# Editing a nanobody against HPr

A binder for a surface that mixes greasy and charged side chains must cover the former without stranding the latter away from water or an opposite charge. That is the problem posed by this site on the phosphocarrier protein HPr from Actinomycetes. Structures and outcomes here are computed, with a predicted interface score judging each trial in place of an experiment.

Target sequence: MAERKVSVTSEVGLHARPAATFVQTAAKAPFDVTVAKAGGQPVNAKSILSVLALDVRQGESIVIRADGDGAEELLDQLAQIASAS

Starting nanobody: QVQLVESGGGSVQAGGSLRLSCAASGRTSDTFLYAWFRQAPGKERENVAVIIVDDDEPYYAESVKGRFTISRDNAKNTVYLQMNSLKPEDTAVYYCAADDDGRGRGLSPKRADYWGQGTQVTVSS

Structure prediction before any mutation:
């Protein structure tokens, strides 16, 4: 199992276009991908409804988890999306 | 600013269908996504479907997946929710919501850039 803790630096947080790109990227994976706000319950990263409901604001941290071939590469991509400004 | 007006609500028997419309007007060019929410009596408002303007990609809550279809007619600035195989637990006020690109504050049960007034859907057994 791979895990990545990311500080969300996007001006809009994990909302709007960054959230859509995040979900679209996660949806390509053939394995489960989860995301949680720090200290919170994980949700399905392939569901924009769940990701938006986390209500992640700029400056907050998230934890992304995946297990499968290519999970580390996926987490690198998702971390870049969440930390892009 | 964007105005959203829902229509198409009403009463139907279980197993029936309804199609809700959400007419968007005003400065809609920045709108990035549209969503449908619903609020049943005594419950919190919940997100049932989202459509992303870029690719018209739809997303659904598990409770409605396979029964509801969200779609959009860009020429009319109108978002639809086709509700099939309706159940009494689908009874709620349905709200249309939208977020703008670059200005989105978040789309959640309590937050969207724009909200409609709501339309009542009642499903009787």
């Amino acid at each position: 199992m791979a895990e990545r803790k990311v500080s969300v630096t996007s001006e809009v947080g994990l909302h709007a276009r960054p959230a859509a790109t995040f979900v679209q990227t996660a949806a390509k994976a053939p394995f489960d991908v989860t995301v949680a706000k720090a200290g919170g319950q994980p949700v399905n990263a392939k569901s924009i409804l769940s990701v938006l409901a986390l209500d992640v604001r700029q400056g907050e941290s998230i934890v992304i988890r995946a297990d499968g071939d290519g999970a580390e590469e996926l987490l690198d991509q998702l971390a870049q999306i969440a930390s892009a400004s | 600013q964007v105005q959203l007006v829902e229509s198409g609500g009403g009463s139907v028997q279980a197993g029936g269908s309804l199609r809700l419309s959400c007419a968007a007007s005003g400065r809609t060019s920045d709108t990035f996504l549209y969503a449908w929410f619903r609020q049943a009596p005594g419950k919190e408002r919940e997100n049932v479907a989202v459509i992303i303007v870029d690719d018209d990609e739809p997303y659904y809550a598990e409770s409605v997946k396979g029964r509801f279809t969200i779609s959009r007619d860009n020429a009319k600035n109108t978002v639809y929710l086709q509700m099939n195989s309706l159940k009494p637990e689908d009874t709620a006020v349905y709200y249309c919501a939208a977020d703008d690109d670059g200005r989105g504050r978040g789309l959640s049960p309590k937050r969207a850039d724009y909200w409609g007034q709501g339309t009542q859907v009642t499903v009787s057994s």

Numbering runs sequentially along each chain, not by an antibody scheme. Residues belong to the nanobody unless marked as the target's. Each trial edits the parent, the best design so far, and is compared with it.

## Trial 1

D101G is predicted to weaken binding. In the parent, D101 of CDR3 forms a salt bridge with target R17. Glycine offers no charge, and the variant has no reliable pose, suggesting that the starting design leans on this pairing.

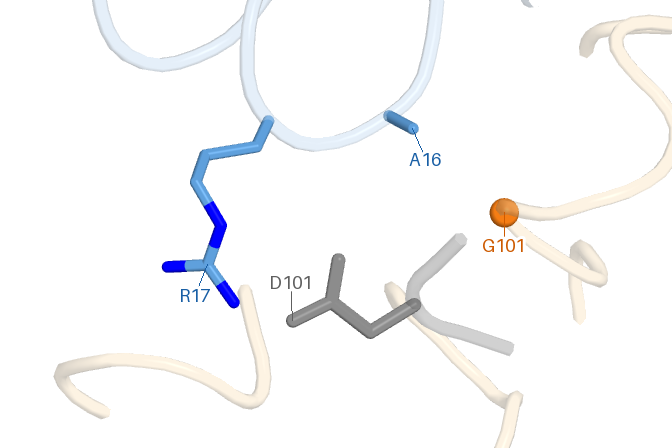
D101G near target A16 and R17, with the old side chain gray, the new one orange and target residues blue. Dashes in these pictures mark polar contacts in a single prediction; the discussion ignores those that don't recur across predictions.

## Trial 2

D54Y+Y59H+R111F is inferior by the score. It removes two salt bridges, from D54 (CDR2) to target R17 and from R111 (CDR3) to target D55. It also replaces Y59 (CDR2), which rests against target V23, I48 and L49, with a smaller, more polar ring. The placement becomes uncertain, and no single edit can be blamed.

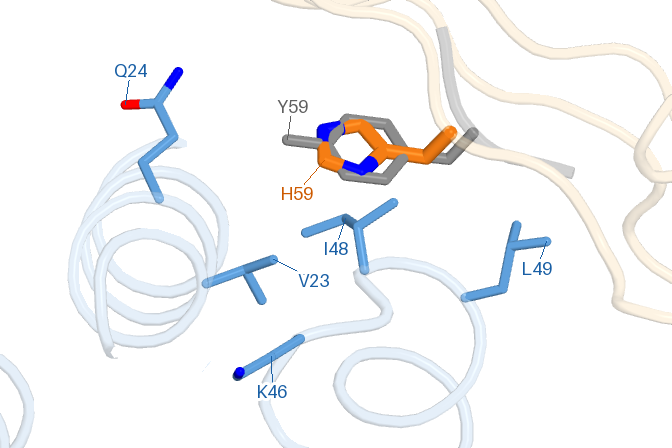
Y59H with target V23, Q24, K46, I48 and L49.

## Trial 3

L107G is predicted to diminish binding. The CDR3 leucine lies against target L52, a pairing that shields both from water. Glycine likely leaves that spot uncovered and loosens the loop, though no dependable pose confirms this.

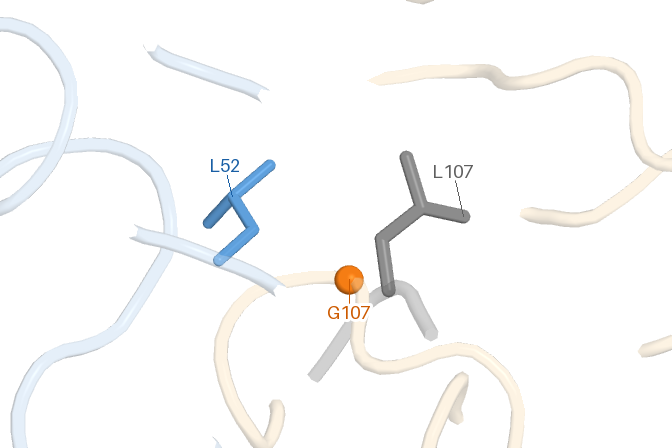
L107G beside target L52.

## Trial 4

With Y59V, the nanobody is predicted to bind far more weakly. Valine is hydrophobic but probably too short to span target V23, I48 and L49 as the tyrosine ring does. The complex is no longer modelled with confidence.

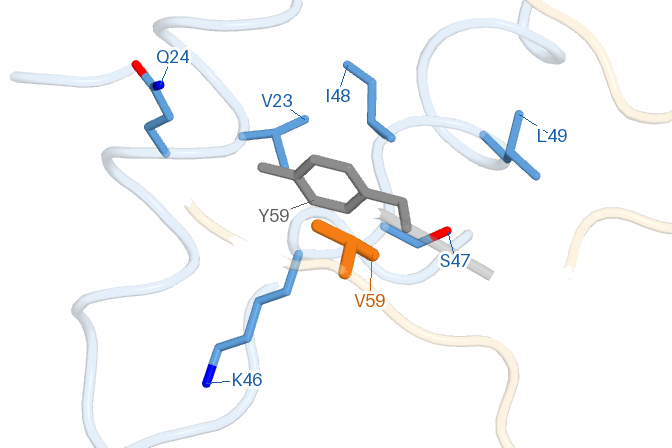
Y59V with target V23, Q24, K46, S47, I48 and L49.

## Trial 5

G102L is predicted to boost binding and becomes the parent. This CDR3 position only grazes target V12, before and after. Elsewhere, R111 gains packing against target R57, while Y59 loses touch with target V23. Leucine may restrain the loop, but the contacts do not clearly explain the gain.

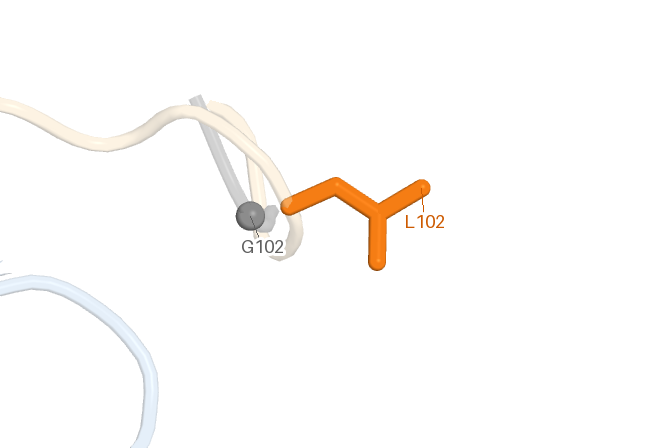
G102L, with no target residue close enough to be drawn.

## Trial 6

D101K is far inferior by the score. The parent's aspartate both leans against target R17 and pairs with its charge. Lysine would set one positive charge against another, a plausible reason why no trustworthy pose emerges.

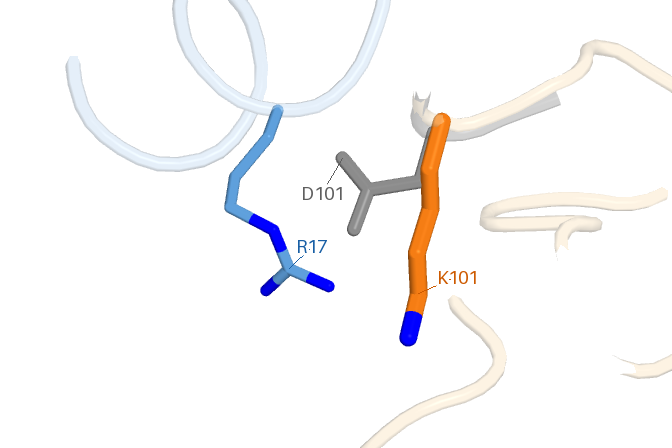
D101K laid onto the parent's pose, beside target R17.

## Trial 7

D100E+G104E+R111K is predicted to weaken binding sharply. In the parent's CDR3, D100 brushes target A16, G104 brushes target V12, and R111 bridges to target D55 while lying against target R57. Lysine keeps the charge but lacks arginine's flat, multi-point hydrogen-bonding tip, and both glutamates add bulk. With the pose unresolved, their effects cannot be separated.

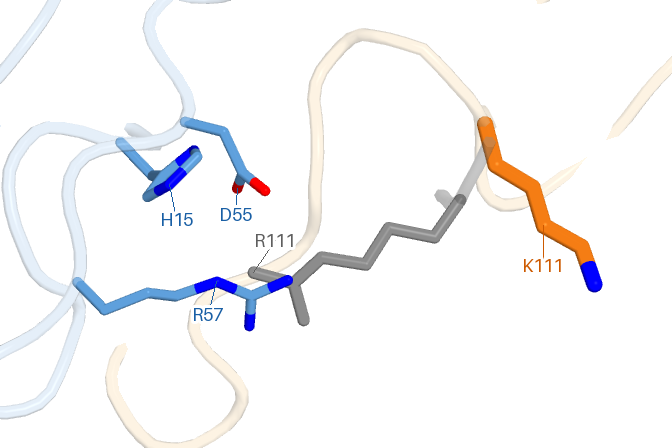
R111K with target H15, D55 and R57.

## Trial 8

D54E+D56G+L107I is superior by the score, and all three edits carry forward. The longer E54 keeps the salt bridge to target R17. Position 56 in CDR2 has no lasting target contact in either form. I107 still meets target L52 and adds a backbone hydrogen bond to target H15. Its branched side chain may favor a suitable loop shape, but the credit belongs to the set.

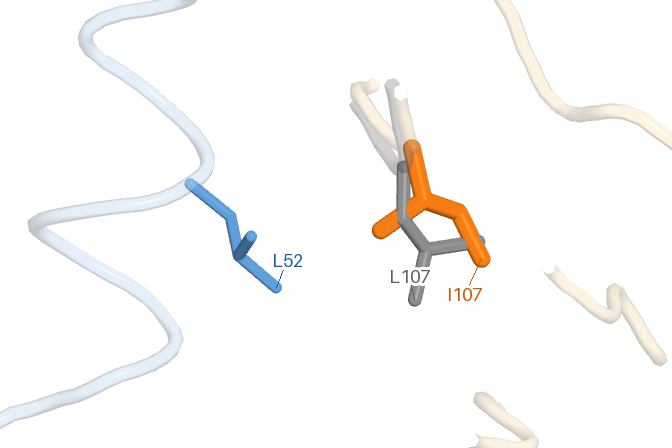
L107I beside target L52.

## Trial 9

D55G is predicted to diminish binding greatly. The nanobody's D55, in CDR2, hydrogen-bonds to target Q24 in the starting design but only skims it in the parent. So light a contact hardly explains the loss of a reliable pose. A second glycine next to G56 may make the loop too flexible.

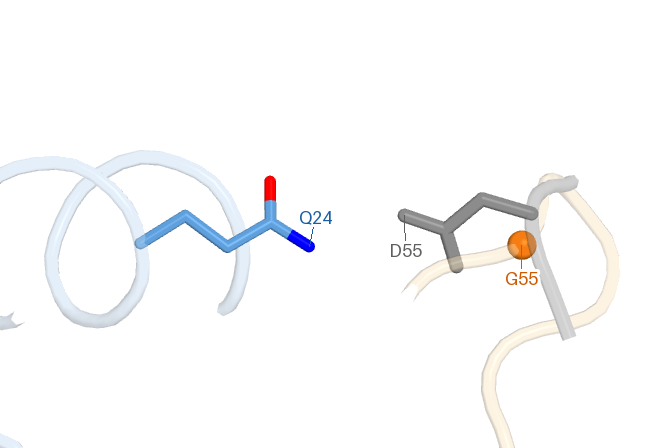
Nanobody D55G laid onto the parent's pose, near target Q24.

## Trial 10

G56D+D101E+R105G is predicted to bind more weakly. D56 stays off the target, and E101 preserves the bridge to target R17. At 105 in CDR3, the backbone hydrogen bond to target R57 disappears. S108 gains contact with target D55, while V50 loses target I48. The lost contacts may account for the decline, but no edit is isolated.

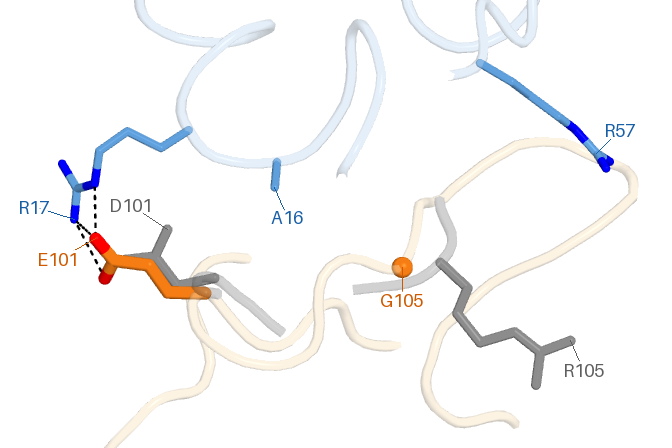
D101E+R105G with target A16, R17 and R57.

## Trial 11

By the score, F32W+Y59F+R111S is far inferior. F32 in CDR1 sits on target A16, R17 and A20, where tryptophan may be too large. Y59, which contacts target I48, loses its hydroxyl, and serine cannot replace the bridge from R111 to target D55. Any of these could underlie the uncertain placement.

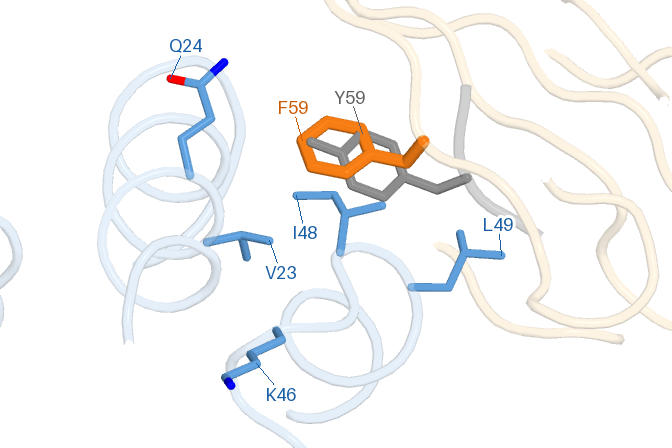
Y59F with target V23, Q24, K46, I48 and L49.

## Trial 12

G104Y is predicted to weaken binding severely, and yields no credible pose. The glycine makes only glancing contact with target V12. Since glutamate here also belongs to an inferior variant, the loop may need glycine's small size or backbone freedom.

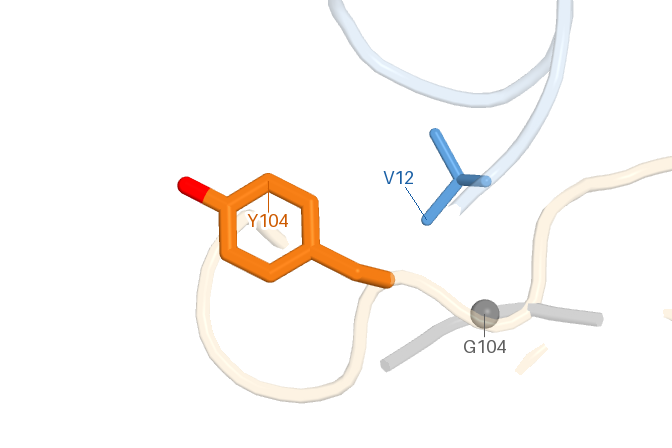
G104Y near target V12.

## Trial 13

R111F alone is predicted to bind far more weakly. Arginine pairs with target D55, despite the like charge of target R57 nearby. Phenylalanine would remove both attraction and repulsion, and the complex cannot be placed reliably. The salt bridge appears to be worth more than the repulsion costs.

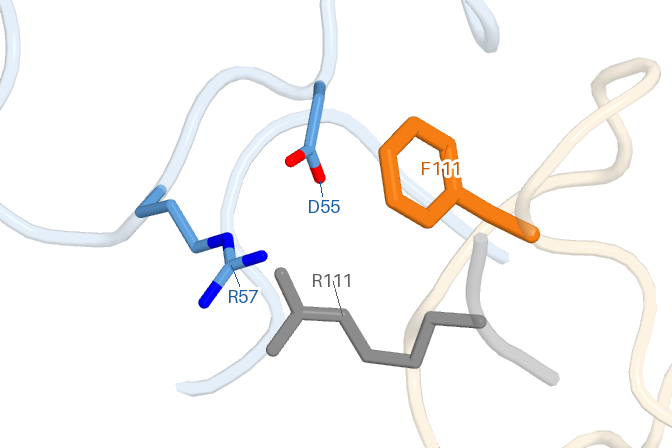
R111F with target D55 and R57.

## Trial 14

D99L is far inferior by the score. This CDR3 aspartate only lightly touches target H15 and A16, and leucine gives no dependable pose. Such slight contacts leave the result unexplained, though the carboxylate may help organize the loop.

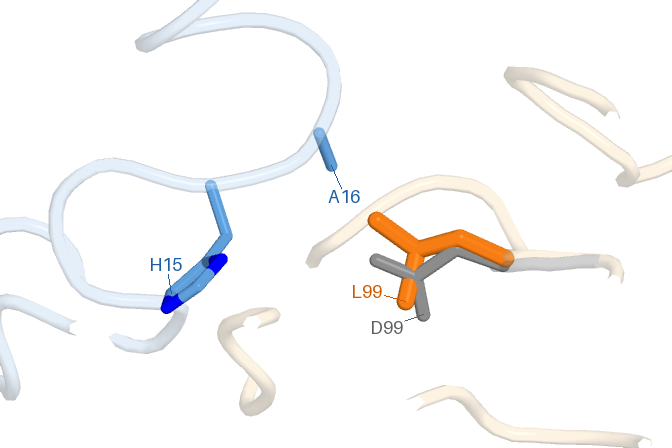
D99L laid onto the parent's pose, near target H15 and A16.

## Trial 15

I107K is predicted to diminish binding steeply. Isoleucine covers target L52 while its backbone bonds to target H15. Lysine would bring a charge to this nonpolar spot, and the pose becomes doubtful. Together with the glycine result, this suggests a need for hydrophobic bulk.

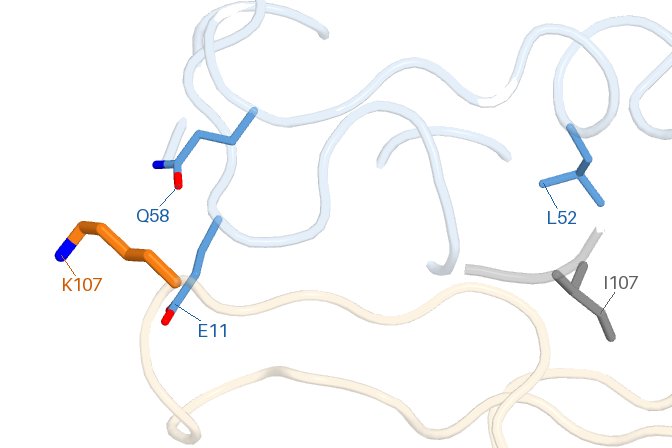
I107K laid onto the parent's pose, with target E11, L52 and Q58.

## Trial 16

R111N is predicted to weaken binding. Short, neutral asparagine gives up the bridge to target D55 and holds no steady contact in its place. Polarity alone seems insufficient without arginine's reach and charge.

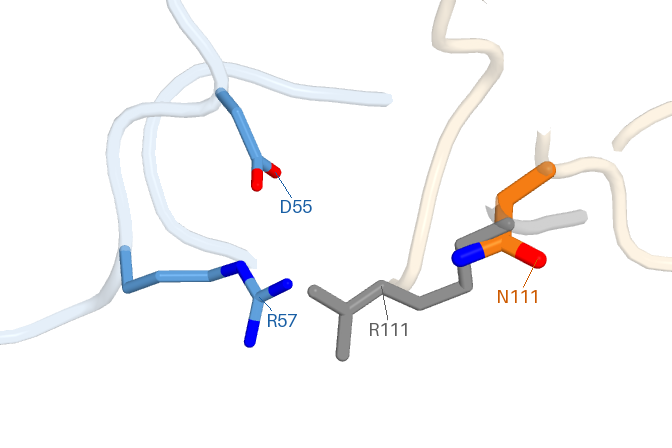
R111N with target D55 and R57.

## Trial 17

For D99Y, the prediction is much weaker binding, with no well-defined pose. Like leucine, tyrosine puts a bulkier, uncharged group in place of the aspartate that skims target H15 and A16. The two results suggest that small size or negative charge matters here.

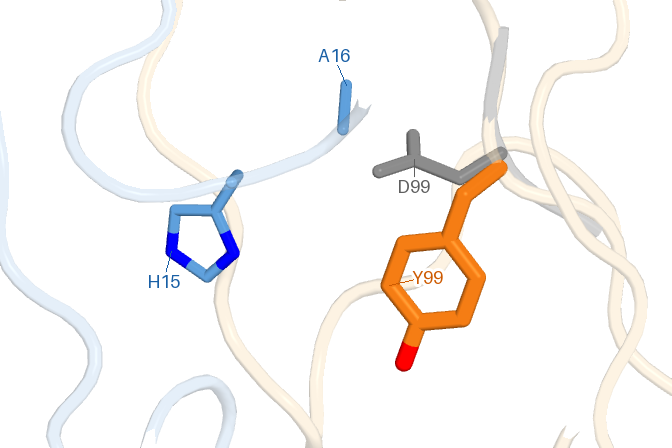
D99Y laid onto the parent's pose, near target H15 and A16.

## Trial 18

F32Q is far inferior by the score. The phenyl ring offers a flat, nonpolar face to target A16, R17 and A20. Flexible, polar glutamine probably cannot cover that patch as well, and its placement is unreliable.

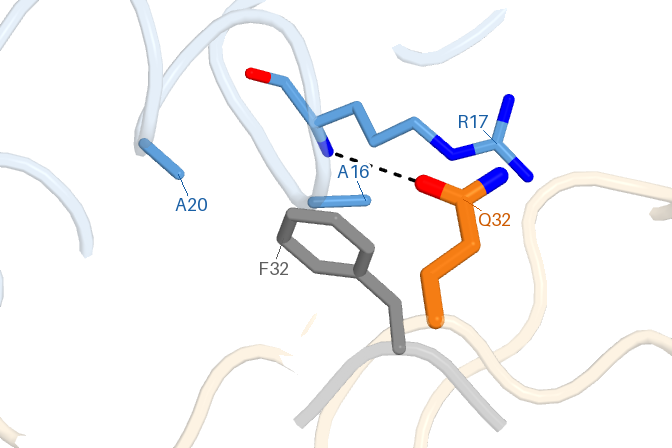
F32Q with target A16, R17 and A20.

## Trial 19

D101G is predicted to strengthen binding greatly and is kept. The salt bridge to target R17 goes, and glycine just brushes target V12 and A16. S108 gains packing against target D55, and I107 loses its contact with target L52. R105 gives up its backbone bond to target R57 and now sits near that residue's like charge.

These contacts do not explain so large a gain. The same edit is inferior in trial 1, but this parent carries G102L and D54E+D56G+L107I. Perhaps E54 now satisfies target R17 well enough that CDR3 can profit from extra freedom.

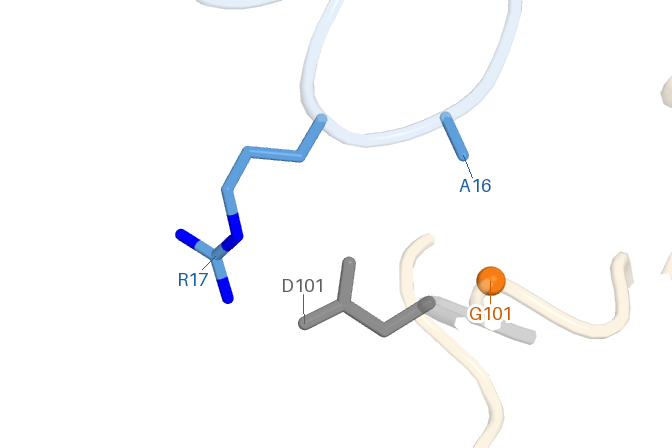
D101G near target A16 and R17.

## The resulting design

The best design carries D54E+D56G+D101G+G102L+L107I. It is far superior to the start by the score, and its interface is modelled with confidence.

Final nanobody: QVQLVESGGGSVQAGGSLRLSCAASGRTSDTFLYAWFRQAPGKERENVAVIIVEDGEPYYAESVKGRFTISRDNAKNTVYLQMNSLKPEDTAVYYCAADDGLRGRGISPKRADYWGQGTQVTVSS

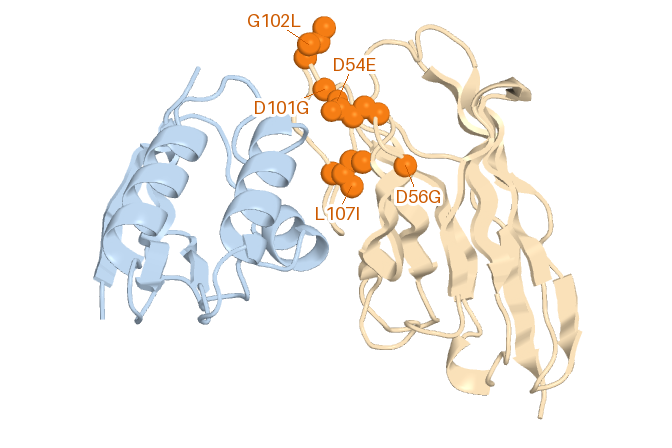
The whole final complex, with the target pale blue, the nanobody pale orange and side chains that differ from the start as orange spheres.

## What this target wants

The predictions favor nonpolar cover on the target's helices: phenylalanine at 32 over target A16, R17 and A20, and tyrosine at 59 against target I48. Framework N47 and CDR2 V50 meet target L49, while S108 and P109 rest on target D55 and A53, though none of these four is tested by an edit.

On either side, they favor complementary charges: an acid at 54 for target R17, and arginine at 111 for target D55. Position 107 does best with leucine or isoleucine, although its final contact is a backbone bond to target H15.

The predictions argue against lysine at 101 or 107, a short side chain at 59, glutamine at 32, and replacing R111. Lightly touching positions also matter, with the nanobody's D55, D99 and G104 best left alone. Leucine is favored at 102, and glycine at 101 only alongside the other retained edits, so a salt bridge's predicted value depends on the design around it.